Engineer: The binder covers a mostly helical surface, with some adjoining loops, on general odorant binding protein 2 from Grapholitini moths.

The target sequence is: MALYWMVTVLLVVGGRMVDGTAEVMSLVTAHFGKALEQCREESQLSPEVLDEFHNFWREDFEVVHRELGCAIICMSNKFSLLQDDARMHHDNMHDYILSFPKGDVLSAKMVELIHNCEKQYDDISDDCSRVVKVAACFKVGATQAGIAPEVAMIEAVLEKY

The starting design, a 63-residue minibinder, is: MSKEEQLKKFLKNWADALDVVIAYAEYSIEKGATEEEAEETLDEFLGNFPVYLKAFKKKLEAQ

Computed backbone of the complex, before any changes:
Amino acid sequence: MALYWMVTVLLVVGGRMVDGTAEVMSLVTAHFGKALEQCREESQLSPEVLDEFHNFWREDFEVVHRELGCAIICMSNKFSLLQDDARMHHDNMHDYILSFPKGDVLSAKMVELIHNCEKQYDDISDDCSRVVKVAACFKVGATQAGIAPEVAMIEAVLEKY
Amino acid sequence: MSKEEQLKKFLKNWADALDVVIAYAEYSIEKGATEEEAEETLDEFLGNFPVYLKAFKKKLEAQ
């Protein structure tokens, strides 16, 4: 009996933490994604590659196109999320995520995942090519950590506009 | 970009974020959240604004 209650409590807390984290990630994705159209022309990112930014999270979306890396750089710069070398600005990324309701449950984990992915691809000199690899790595890491948002939730939120 | 243009962009980005949070609050009520829970979400976001505006103004002054 005690083991079942401890397991139940851990699952509820873990599920609530994961649900809360995915909800924050949904808000961040929805907001960050609003910059996509401002960046589409500069990056030459075709709608056939990615029509709405939240589709980045779909399981069947391949994060491979260099122009998506260019778009992500442009979008990140709209929110001052990058250093001069197009790598994550840690403090600004923390501040950005923390500005959302319950953002404290996500901020440290997201920065850690992106940083670890940046270290894996540090040898790629072309910024757009490096950023698309980092984004692919981040998508995998976020999915494995249970913080990837549900695409259907983001779509439902955006529909309320 | 001038400091005035940067401030206008910051305010625009905040207004866009507010729209996202409002949409989320409406969605959450549809999924069974109480009005009090939805108001808490909005209050938390609105309460963050003075902190982030102050931080942004410091960044402008450092340029």

How do they fit together?

Analyst: Binder helix 1 lies across target L27, H31, V157 and Y161, while helix 2 follows the target stretch from N92 to K102. All structures and outcomes here are predictions, and experiments might tell a different story. Each trial is compared with the parent sequence, the best design so far.

Engineer: Binder V20, on helix 1, touches target L27, A30, H31 and Y161. What happens to binding in the V20I variant?

Analyst: It likely goes up, and V20I joins the parent sequence. I20 trades target L27 for K34 and keeps the other neighbours, though a backbone hydrogen bond to Y161 goes. The extra carbon probably fills this space better.

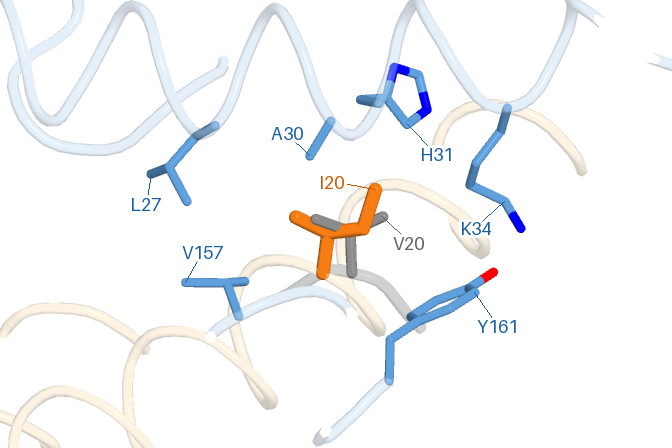
V20I, with the old side chain gray, the new one orange, and target L27, A30, H31, K34 and Y161 blue. Each close-up shows one of several predicted models, with close polar atoms joined by dashes; only those that persist from model to model count as bonds in the text.

Engineer: Binder N48, on helix 2, hydrogen-bonds to the target backbone at L98 and S99. Suppose someone swaps in N48D. Is that an upgrade?

Analyst: No, a large predicted downgrade, with no reliable bound arrangement. Aspartate lacks the amide's hydrogen-bond donor, and its charge may sit badly against backbone carbonyls.

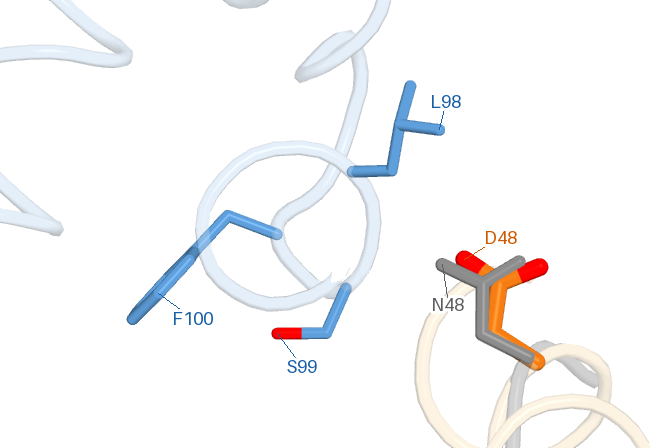
N48D overlaid on the parent's pose, beside target L98, S99 and F100.

Engineer: Binder E30, on helix 1, forms a salt bridge with target K160, and F45, on helix 2, rests against target S99 and P101. Is binding enhanced by E30M with F45N?

Analyst: No, it is predicted to be greatly diminished, and the binder's placement becomes uncertain. Losing the charge pair, the aromatic packing or both could be responsible.

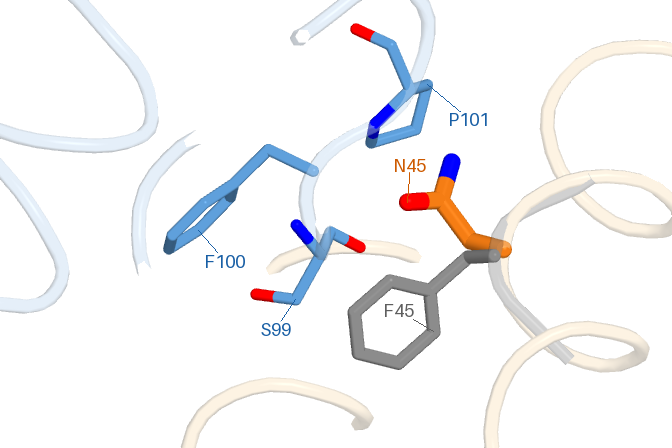
F45N overlaid on the parent's pose, beside target S99, F100 and P101.

Engineer: Binder A23, on helix 1, meets target V157, K160 and Y161, while E37, on helix 2, has no lasting contact. What happens with A23T and E37Q?

Analyst: Binding likely goes down. T23 loses target Y161, Q37 stays unengaged, and binder Y27 loses target V157 and K160. Branched threonine may disturb the local packing, though neither swap is tested alone.

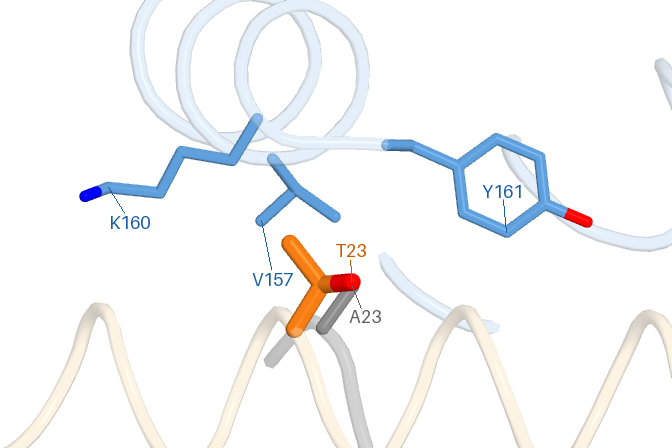
A23T beside target V157, K160 and Y161.

Engineer: Binder A17, on helix 1, lies against target H31. Would A17S be an upgrade?

Analyst: No, a steep downgrade in the predictions, leaving no dependable pose. The hydroxyl may be buried without a partner, and serine also favors helices less than alanine does.

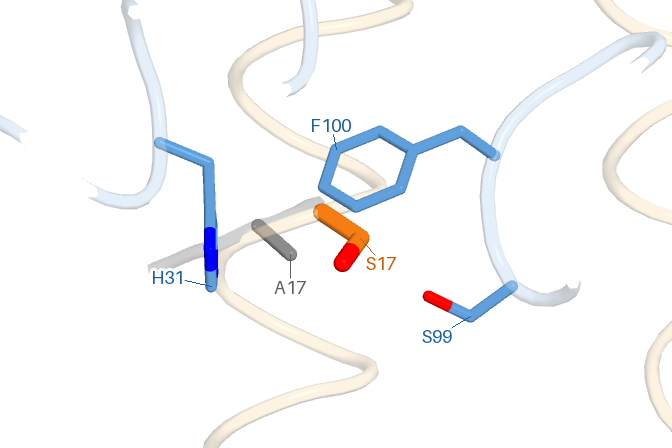
A17S near target H31, S99 and F100.

Engineer: Binder I20 touches target A30, H31, K34 and Y161. On helix 2, E44 touches target P101 and hydrogen-bonds to the K102 backbone. Is binding enhanced by I20V with E44M?

Analyst: No, modelled binding is diminished. V20 trades target K34 back for L27, M44 touches P101 and K102 without the hydrogen bond, and binder Y24 loses target M153. Undoing the earlier gain probably contributes, while methionine's share is unclear.

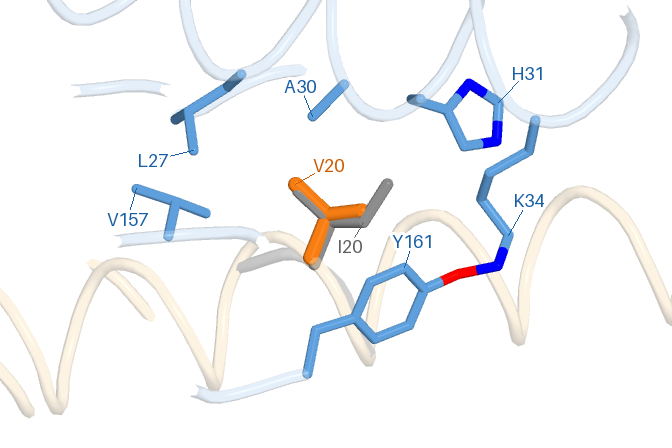
I20V among target L27, A30, H31, K34 and Y161.

Engineer: Binder E30 pairs with target K160. What happens to binding in the E30Y variant?

Analyst: It likely stays put, so E30 remains. Y30 finds no steady partner, binder A23 and Y27 lose target K160, and binder Y52 loses target D95. The salt bridge seems dispensable, which casts suspicion on F45N in the earlier pair.

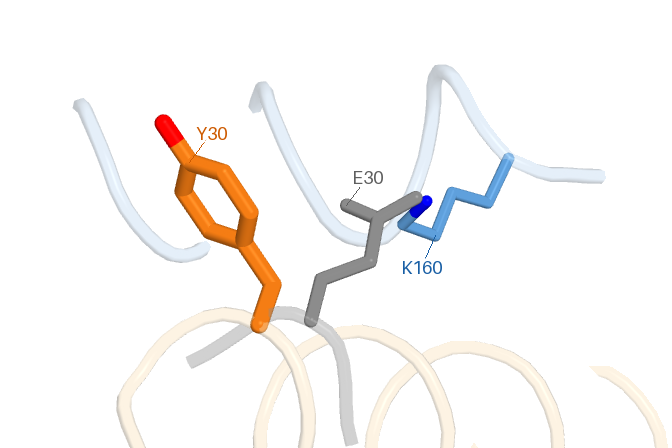
E30Y near target K160.

Engineer: On helix 1, binder D19 touches target Y161, and A23 meets target V157, K160 and Y161. Suppose someone swaps in D19E and A23Q. Is that an upgrade?

Analyst: No, more of a predicted wash. Both positions lose target Y161, while Q23 keeps V157 and K160. Binder Y24 also loses target V157, and binder Y27 loses K160. Position 23 apparently has room for a flexible side chain, at least in this pairing.

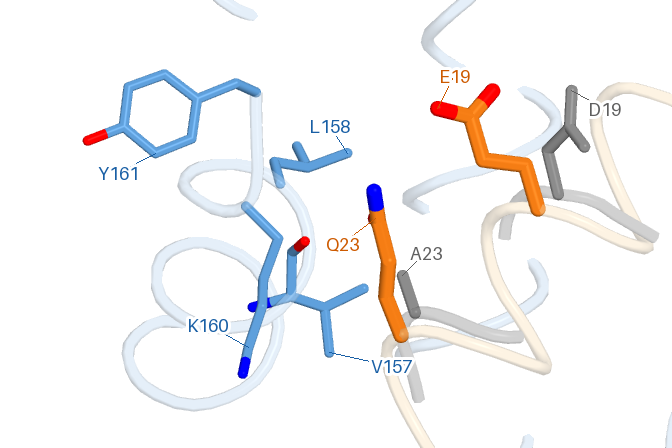
A23Q and D19E near target V157, K160 and Y161.

Engineer: Binder I20 sits against target A30, H31, K34 and Y161, and its neighbour V21 touches target P101. Is binding enhanced by I20F with V21L?

Analyst: No, expected binding is sharply diminished, and no convincing complex emerges. Either larger side chain, or the two together, may crowd the interface.

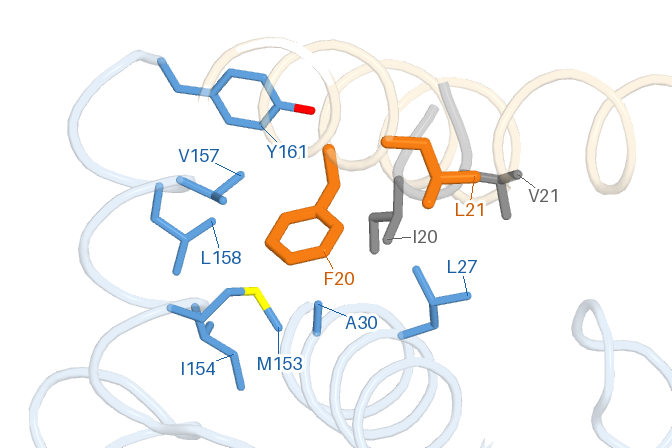
I20F and V21L near target L27, A30, V157 and Y161.

Engineer: Binder Y27, on helix 1, covers target M153, A156, V157 and K160, while binder E44 holds target P101 and K102. What happens with Y27K and E44W?

Analyst: Binding likely goes far down, with no trustworthy placement. Lysine brings charge to a largely nonpolar patch, and tryptophan replaces a hydrogen-bond acceptor with bulk. Either could be the cause.

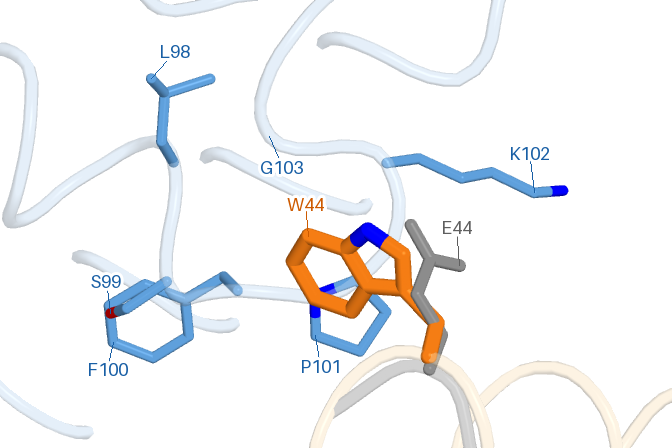
E44W overlaid on the parent's pose, beside target L98 through G103.

Engineer: Binder E26, on helix 1, only grazes target K160. Would E26D be an upgrade?

Analyst: No, the prediction is a wash, and the parent sequence stands. D26 settles against target K160, but contact with that flexible lysine seems to add little.

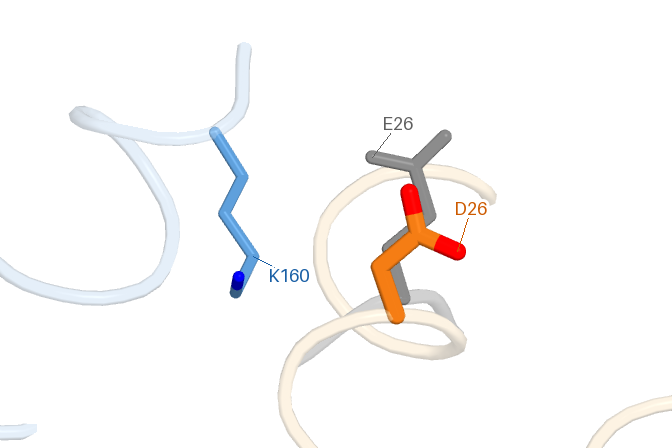
E26D beside target K160.

Engineer: Back to binder A17, against target H31. Is binding enhanced by A17F?

Analyst: No, computed binding is severely diminished, without a credible pose. Since serine also fares badly, this spot probably needs something both small and nonpolar.

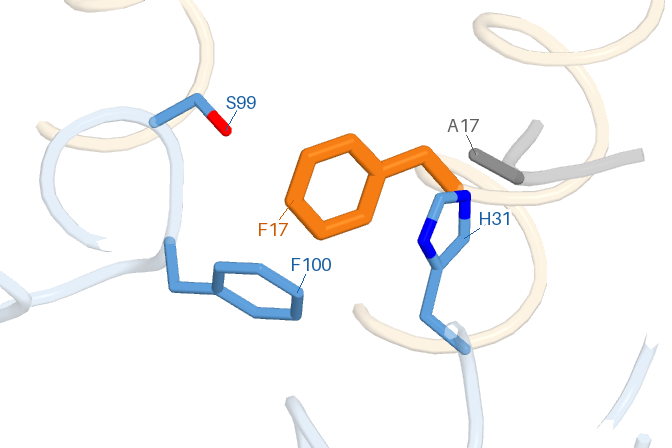
A17F near target H31, S99 and F100.

Engineer: Binder K31, on helix 1, and A55, on helix 2, have no regular target partners. What happens with K31E and A55S?

Analyst: Binding likely goes up, and both swaps enter the parent sequence. E31 remains out of contact, and S55 just brushes target D95. A polar contact or the shift in charge might help, but the contacts do little to explain the gain or separate the swaps.

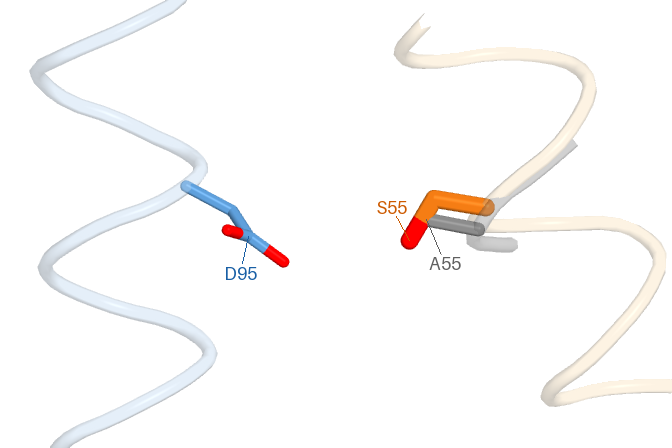
A55S near target D95.

Engineer: Binder F45 rests on target S99 and P101. Suppose someone swaps in F45Y. Is that an upgrade?

Analyst: No, a predicted downgrade, although Y45 keeps both contacts and adds target F100. Burying the hydroxyl may cost more than the extra contact returns.

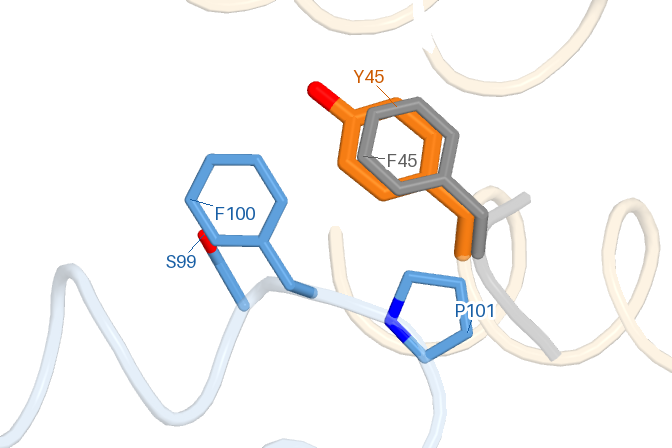
F45Y beside target S99, F100 and P101.

Engineer: Binder W14, on helix 1, makes no consistent contact with the target. Is binding enhanced by W14Q?

Analyst: Yes, greatly enhanced in the predictions, so Q14 is carried forward. It only skims target S99, but helix 2 changes its contacts. Binder N48 gains a hydrogen bond to the target F100 backbone, Y52 meets target Y96, and K59 forms a salt bridge with target D91. Meanwhile binder F45 releases target S99, and Y52 releases target L98. Removing the bulky ring may let helix 2 seat better.

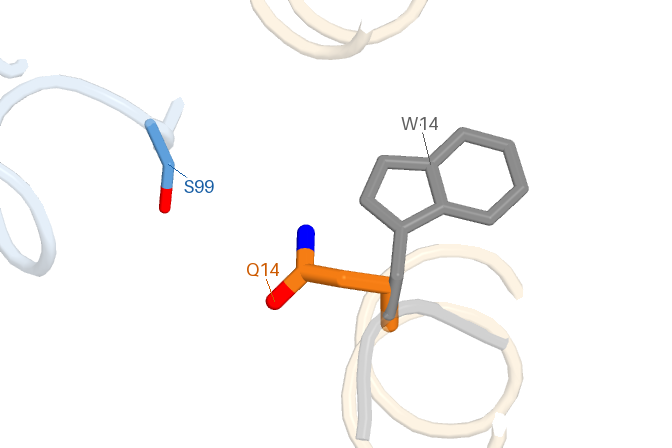
W14Q near target S99.

Engineer: Binder D19 leans on target Y161. What happens to binding in the D19Y variant?

Analyst: It likely stays put, so D19 remains. Y19 still touches target Y161, and binder Y24 gains target M153, but binder E30 loses packing against target K160 and binder K59 loses its bridge to D91. These changes may cancel out.

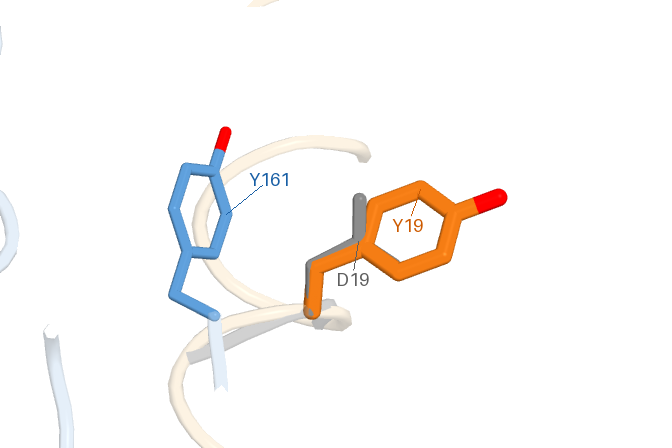
D19Y beside target Y161.

Engineer: Which design is best overall?

Analyst: The one carrying W14Q, V20I, K31E and A55S, which is predicted to bind far better than the start: MSKEEQLKKFLKNQADALDIVIAYAEYSIEEGATEEEAEETLDEFLGNFPVYLKSFKKKLEAQ

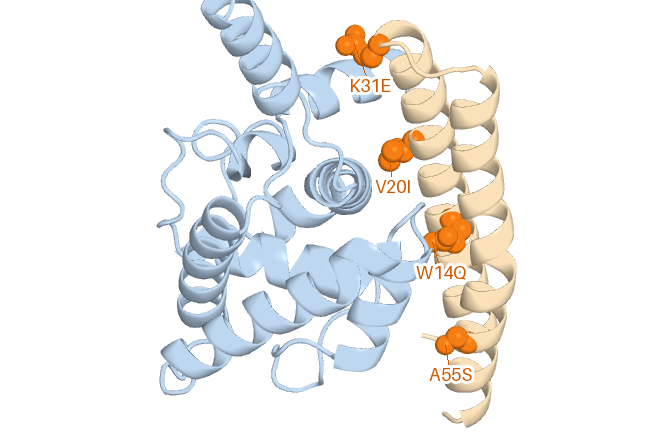
The final complex, with the target pale blue, the binder pale orange and the changed side chains as orange spheres.

Engineer: What does this target want from a binder?

Analyst: On helix 1, the predictions favor closely fitted nonpolar side chains: alanine at 17 against target H31, and isoleucine at 20 against target A30, H31 and Y161. Binder Y24 and Y27 cover the patch around target V157, and binder N13 hydrogen-bonds to target H31 and K78, though no trial isolates these three.

On helix 2, they favor phenylalanine at 45 against target P101 and a neutral amide at 48 for the target backbone. Binder E44 holds the target K102 backbone, Y52 lies on target Y96, and S55 and K59 make polar contacts with target D95 in the final complex. Positions at the margin matter too, as glutamine is strongly preferred to tryptophan at binder position 14.

Binder positions 19, 26 and 30 look tolerant. The predictions argue against serine or a large ring at 17, a hydroxyl at 45, negative charge at 48, enlarging 20 and 21 together, and combining lysine at 27 with tryptophan at 44.